Designing a minibinder against an Abyssibacter Hpt domain

The helical site on this Hpt domain-containing protein from Abyssibacter posed a problem of mixed chemistry. Hydrophobic side chains and glycines lay among polar and charged groups, and covering such a surface displaces water from both kinds. All structures and outcomes here were model predictions, so experiments might show something different.

Target sequence: MNQQPACDLVALQELLGDASVVQEICRLFLSSSSEARAGMEHHAQTGDDRAFAREAHKLKGICGNVQAIRLRGICEELELSSESLPSRWTRLQPALDRELTLVRGLIKSTVGN

Starting binder, 91 residues: MSVELKIFPYEEPSEEVKEAAEKYKKLLEENPSKEVVEKAIEEFEKLDEKNDISIMGPGEIDGKLVIIITQGDPIKNGNDPLHDIYRYLKN

The two are predicted to dock like this:
Amino acid sequence: MNQQPACDLVALQELLGDASVVQEICRLFLSSSSEARAGMEHHAQTGDDRAFAREAHKLKGICGNVQAIRLRGICEELELSSESLPSRWTRLQPALDRELTLVRGLIKSTVGN
Amino acid sequence: MSVELKIFPYEEPSEEVKEAAEKYKKLLEENPSKEVVEKAIEEFEKLDEKNDISIMGPGEIDGKLVIIITQGDPIKNGNDPLHDIYRYLKN
Repeated sequence: MNQQPACDLVALQELLGDASVVQEICRLFLSSSSEARAGMEHHAQTGDDRAFAREAHKLKGICGNVQAIRLRGICEELELSSESLPSRWTRLQPALDRELTLVRGLIKSTVGN
Repeated sequence: MSVELKIFPYEEPSEEVKEAAEKYKKLLEENPSKEVVEKAIEEFEKLDEKNDISIMGPGEIDGKLVIIITQGDPIKNGNDPLHDIYRYLKN
């Protein structure tokens, strides 16, 4: 089931010789995904379904840029599910956070320090 | 500092996305301030409600303030969006 990587970084591996640009692209992902995740948390707490769905959609799009297929699928379900916001957040937040951690870890490890 | 706003079209953008891109490209060419960048992002976030776009940014890459907009689904059809973004920024 989960045999594929959390995201596909083959292009980044090919580009490691240009580390400054690659690092900045990764920082862009890390900051944008962090902002979207924080927005989802805030709107889940306030019960603003429309704003929550908008943030989930933003994270979904960001995931596509790094080919994080499983994470993107979780974001899509959080965005589009007919389930109530409290219910879908409770059900899906653990998987969202697990996958986001995996993707962020892979991105950080690929660019090195 | 220079500012780059780029749409990567993995499908044809709607007219309203194209119009906003032209508007904000022009505004940023005239005034690449943080205020104009924030307005651009707000506008694309509103457009995202009806369109299939993703927004990464603002960020700073190679001394430039950058906003990346992706239209459509970049992972279908074997596209490599991260490589496309890199090639754009490298030049």

Initially, binder Met56 lay against target Leu28, Ile62 and Asn65, while binder Asp73 formed a salt bridge with target Arg72. Each trial altered the running best, beginning with this design. Residues below belong to the binder unless marked as the target's.

Trial 1. Ser54→Thr with Asn79→Lys rendered the binder more potent in predicted binding. On strand 2, serine had touched target Gly61, and threonine also reached target Ile62, plausibly through its extra methyl group. Loop residue 79 only grazed target Gln67 before and after. Both swaps were kept, though this trial could not apportion credit.

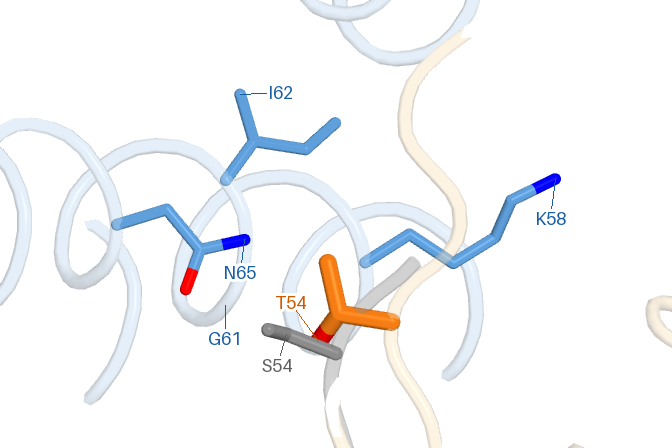
Ser54→Thr near target Gly61 and Ile62, with the old side chain gray, the new one orange and target residues blue. Only one of the repeated predictions is pictured each time, with dashes for its possible hydrogen bonds; only those that persist from model to model count as bonds in the text.

Trial 2. With Ile61→Val and Asp80→Leu, the binder was predicted to bind more tightly. On strand 3, Val61 retained contact with target Glu24 and added target Arg27. Loop residue 80 exchanged a hydrogen bond to target Gln67 for a faint touch on target Leu15. The binder shifted, bringing Phe8 against target Val21 and Lys6 into a salt bridge with target Glu24, which may have outweighed Glu4 approaching that same negative charge. Both swaps were carried forward.

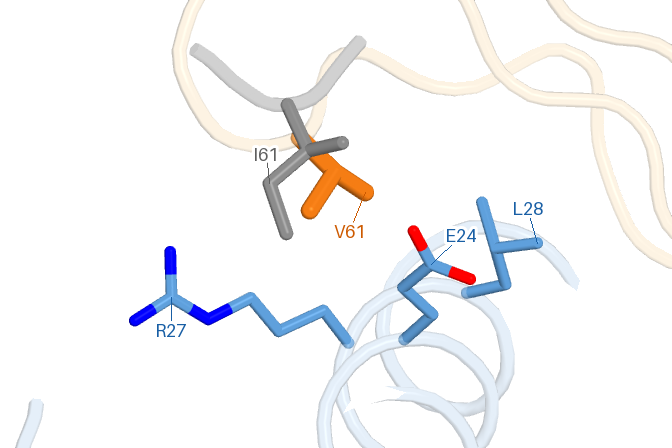
Ile61→Val near target Glu24 and Arg27, with the old binder laid onto the new pose.

Trial 3. Tyr10→Thr with Ile68→Glu, compared with the running best, was predicted to reduce affinity greatly. Loop residue Tyr10 had touched target Leu15 and hydrogen-bonded to target Asn65, whereas threonine reached neither. On strand 4, Ile68 had covered target Glu24, Ile25 and Leu28. Glutamate still met the leucine but brought negative charge beside target Glu24, a likely repulsion. Neither swap was kept.

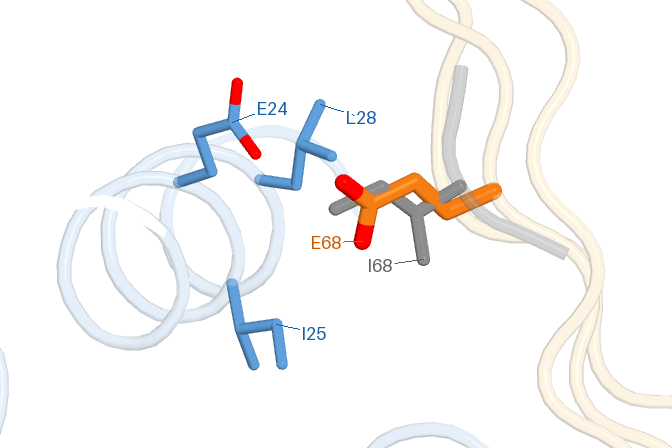
Ile68→Glu near target Glu24, Ile25 and Leu28.

Trial 4. Owing to Met56→Ile and Val61→Ile, the modelled complex weakened sharply. From strand 2, methionine had spanned target Ile25, Leu28, Phe29, Ile62 and Asn65. The shorter, branched replacement lost both target isoleucines, suggesting that hydrophobicity alone was insufficient. Residue 61 lost target Arg27, and the binder moved, undoing the Lys6 salt bridge and the Phe8 contact with target Val21. Both swaps were dropped.

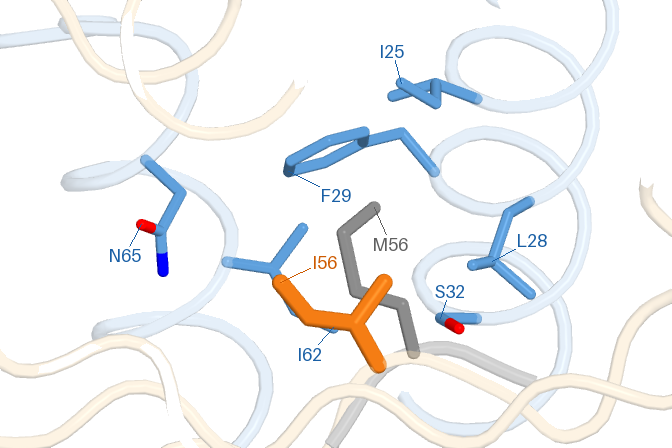
Met56→Ile near target Ile25, Leu28, Phe29 and Ile62.

Trial 5. Tyr10→Asp with Met56→Asn rendered the binder far less potent in the predictions. Aspartate retained none of the tyrosine's contacts. Asn56 hydrogen-bonded to target Asn65 and still touched target Leu28, but gave up target Ile25, Phe29 and Ile62, probably a poor exchange on so hydrophobic a patch. The running best stood.

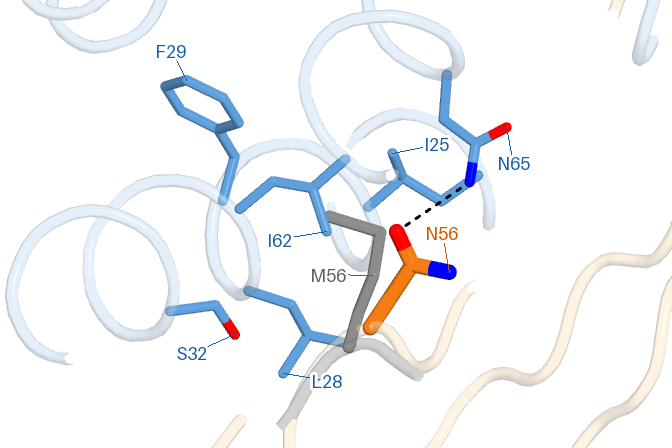
Met56→Asn near target Leu28, Phe29 and Asn65.

Trial 6. With Leu5→Phe, the modelled binder appeared to hold the target more tightly. Neither side chain at this strand 1 position made lasting contact with the target, so the contacts did not explain the gain. The larger ring might have improved the binder's own packing. The swap was kept.

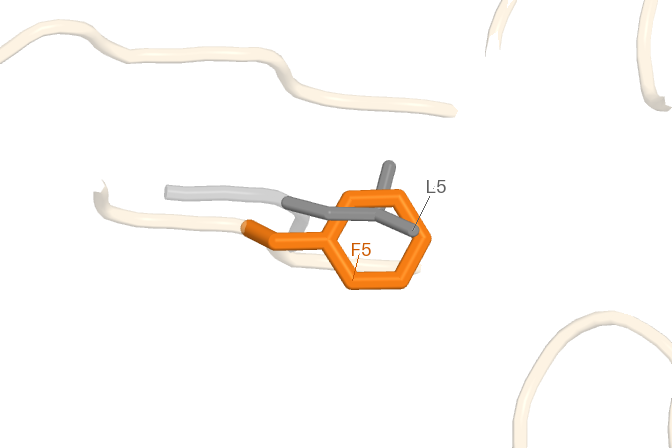
Leu5→Phe, with no target residue close enough to draw.

Trial 7. Gly59→Ile with Ile75→Gln was predicted to reduce affinity far below that of the running best. Gly59 on strand 3 had skimmed target Leu28, and loop residue Ile75 had rested on target Gln67 and Ile69. The variant could not be placed reliably, leaving crowding at 59 and lost hydrophobic contact at 75 as guesses. Both swaps were discarded.

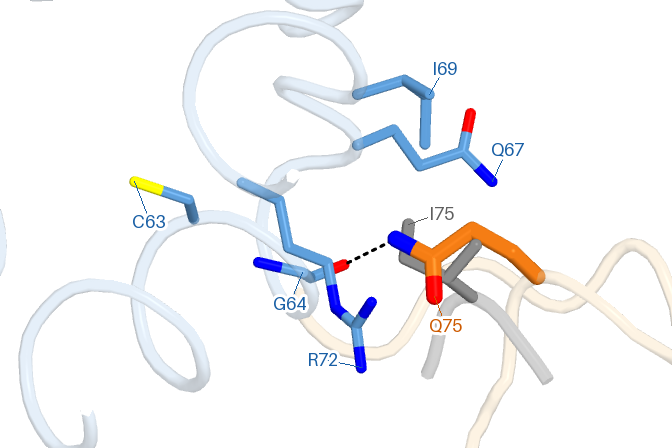
Ile75→Gln near target Gln67 and Ile69.

Trial 8. After Glu12→Pro and Asn91→Gln, the computed complex stayed about as strong as before. Neither loop position engaged the target steadily with either side chain, which fitted the neutral result. The swaps were not carried forward.

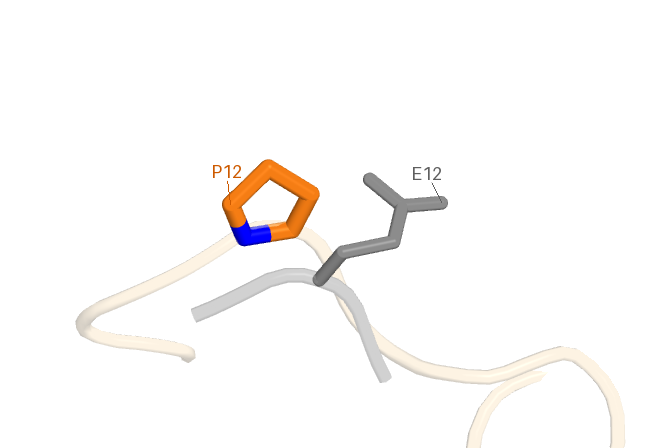
Glu12→Pro, with no target residue within drawing range.

Trial 9. Thr54→Ser rendered the binder much less potent in predicted binding. Serine hydrogen-bonded to target Asn65 and the backbone of target Gly61, but lost target Ile62. The binder repositioned, separating Lys6 from target Glu24 and Phe8 from target Val21. This lone reversal suggested that threonine's methyl group helped seat the binder and was worth more than the new hydrogen bonds. Thr54 stayed.

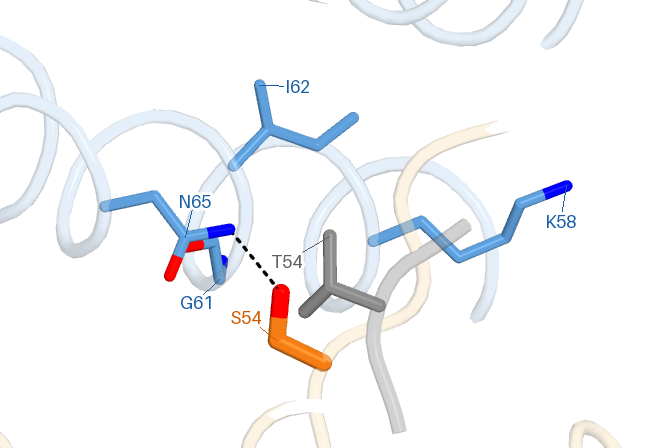
Thr54→Ser near target Gly61, Ile62 and Asn65.

Trial 10. With Met56→Ser and Leu82→Val, the binder was expected to bind far less tightly. Like asparagine earlier, serine kept target Leu28 and hydrogen-bonded to target Asn65 while abandoning the rest of the hydrophobic patch. Loop residue 82 still touched target Leu15 but lost their backbone hydrogen bond. Either loss could have mattered, and neither swap was retained.

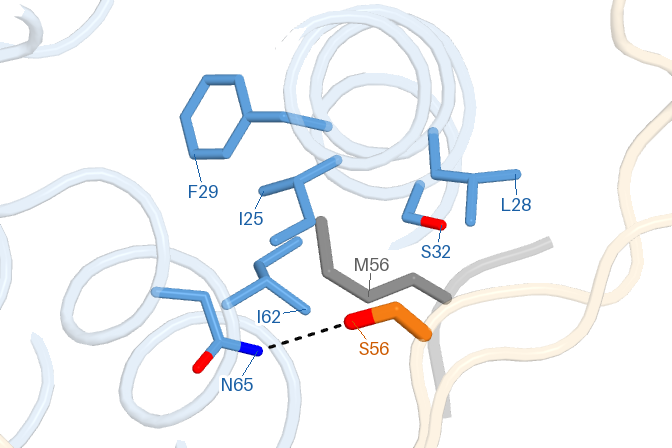
Met56→Ser near target Leu28, Ile62 and Asn65.

Trial 11. Tyr10→Asn with Leu28→Phe, compared with the running best, was predicted to lower affinity steeply. Asparagine lost the tyrosine's hold on target Leu15 and Asn65, presumably for lack of reach. The binder's own residue 28, in helix 1, had no stable target contact in either form, though an effect on the fold remained possible. Both swaps were dropped.

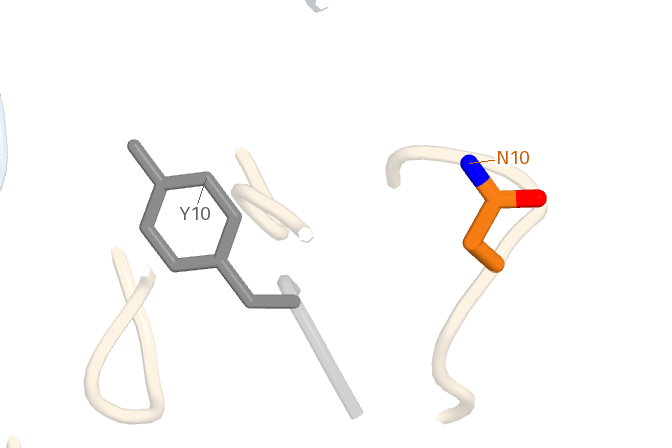
Tyr10→Asn, with the old binder laid onto the new pose and no target residue near enough to draw.

Trial 12. Owing to Pro13→Ala, the predicted complex weakened. This loop position made no persistent target contact before or after, yet nearby Tyr10 let go of target Leu15 and Asn65. Proline restricts backbone motion, so it may have held the tyrosine in place. Pro13 was retained.

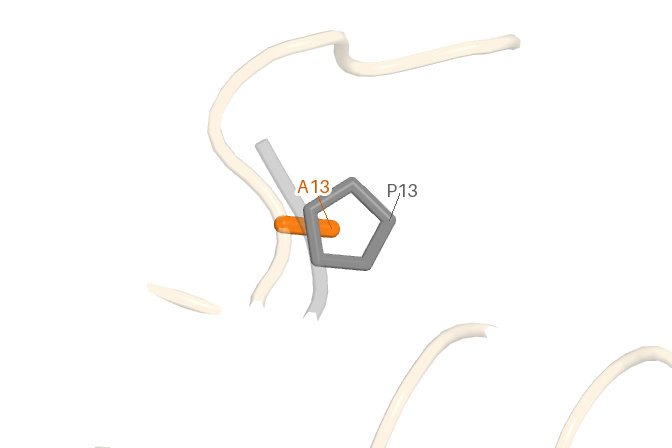
Pro13→Ala, with no target residue close enough to show.

Trial 13. Asp52→Pro with Thr54→Lys rendered the modelled binder far less potent. Loop residue Asp52 had not engaged the target steadily, whereas Thr54 had fitted against target Gly61 and Ile62. A long, charged lysine may not have suited that spot, or proline may have strained the loop, but no trustworthy arrangement emerged to check either idea. Neither swap was kept.

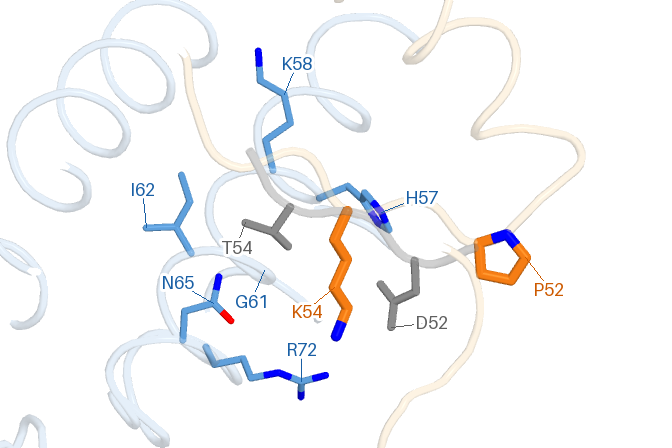
Thr54→Lys and Asp52→Pro near target His57, Lys58, Gly61 and Ile62.

Trial 14. With Asp48→Phe and Gly59→Ala, the binder was predicted to bind much less tightly. In helix 2, residue 48 traded its hydrogen bond to target His57 for packing against target Arg54 and His57. Ala59 merely brushed target Leu28 and Ser31. Elsewhere, Tyr10 lost target Leu15, and Lys76 approached the similarly charged target Arg72. Any of these changes might have contributed, and both swaps were discarded.

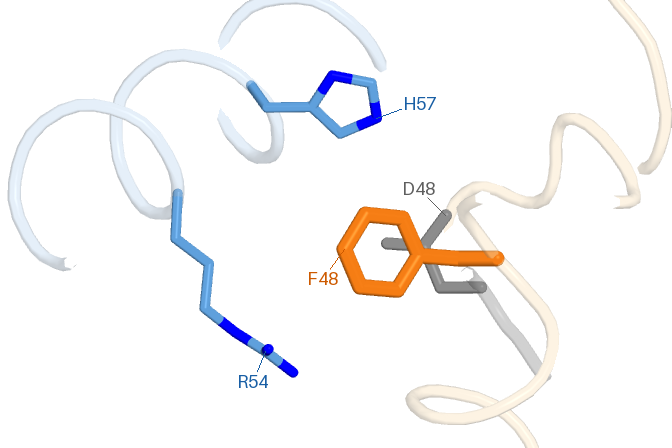
Asp48→Phe near target Arg54 and His57.

Trial 15. Ile68→Tyr with Thr70→Leu, set against the running best, was predicted to reduce affinity greatly. Tyr68 kept the isoleucine's partners and added a hydrogen bond to target Glu24, while Leu70 touched target Asn65 without threonine's hydrogen bond. The Lys6 salt bridge, the Asp48 hydrogen bond and the Thr54 contact with target Ile62 also vanished, hinting that extra bulk on strand 4 disturbed the wider fit. The running best stood.

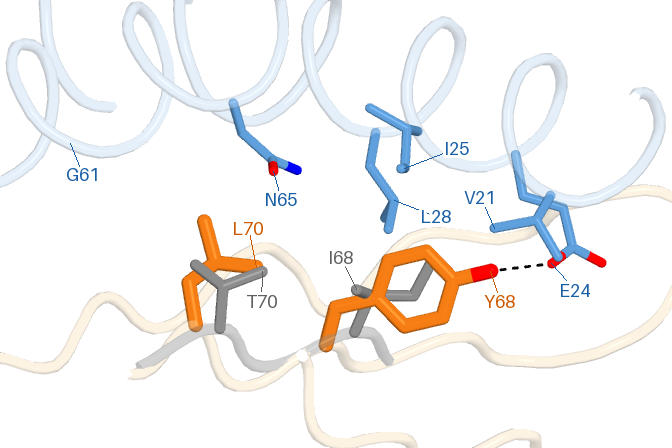
Ile68→Tyr and Thr70→Leu near target Glu24, Ile25, Leu28 and Asn65.

Trial 16. Owing to Asp48→Ser and Thr54→Trp, the computed complex weakened severely. No dependable placement was found, so the new contacts were unknown. Tryptophan was plausibly too large to lie against target Gly61 and Ile62, and serine may have been too short to reach target His57. Both swaps were dropped.

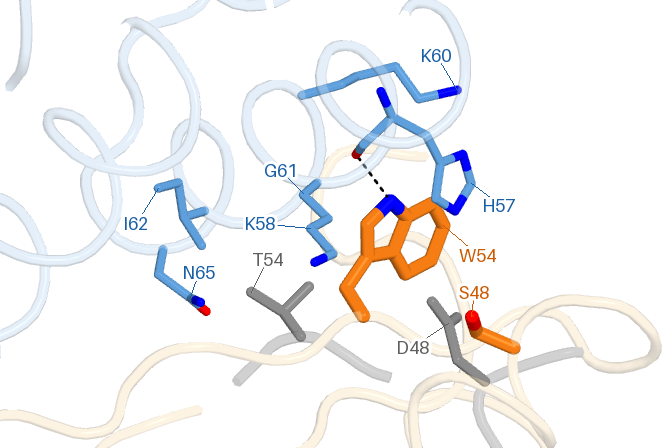
Thr54→Trp and Asp48→Ser near target His57, Gly61 and Ile62.

The overall best design came from trial 6 and carried Leu5→Phe, Ser54→Thr, Ile61→Val, Asn79→Lys and Asp80→Leu. It was predicted to bind far better than the start, with a confidently modelled interface.

Final binder: MSVEFKIFPYEEPSEEVKEAAEKYKKLLEENPSKEVVEKAIEEFEKLDEKNDITIMGPGEVDGKLVIIITQGDPIKNGKLPLHDIYRYLKN

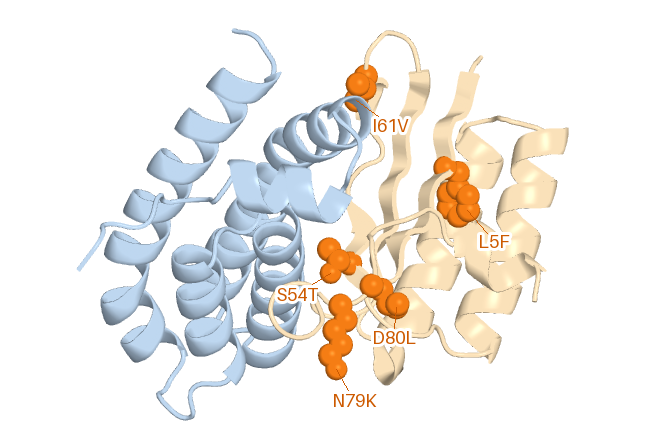
The final complex, with the target pale blue, the binder pale orange and side chains that differ from the start as orange spheres.

The predictions favored a closely fitted hydrophobic center: long, flexible Met56 across target Ile25, Leu28, Phe29 and Ile62, branched Ile68 beside it, and small, methyl-bearing Thr54 over target Gly61 and Ile62. Around that center, the preferred design had hydrogen bonds from Tyr10 and Thr70 to target Asn65 and from Asp48 to target His57. Complementary charges paired Lys6 and Lys64 with target Glu24, Asp62 with target Arg27, and Asp73 with target Arg72.

Single swaps supported only Thr54 and, away from direct contact, Phe5 and Pro13, so the other preferences were less certain. Within that limit, the predictions favored avoiding shorter side chains at 10 and 56, serine or large residues at 54, negative charge at 68, added bulk at 59, 68 and 70, and hydrogen bonds gained at the expense of hydrophobic packing.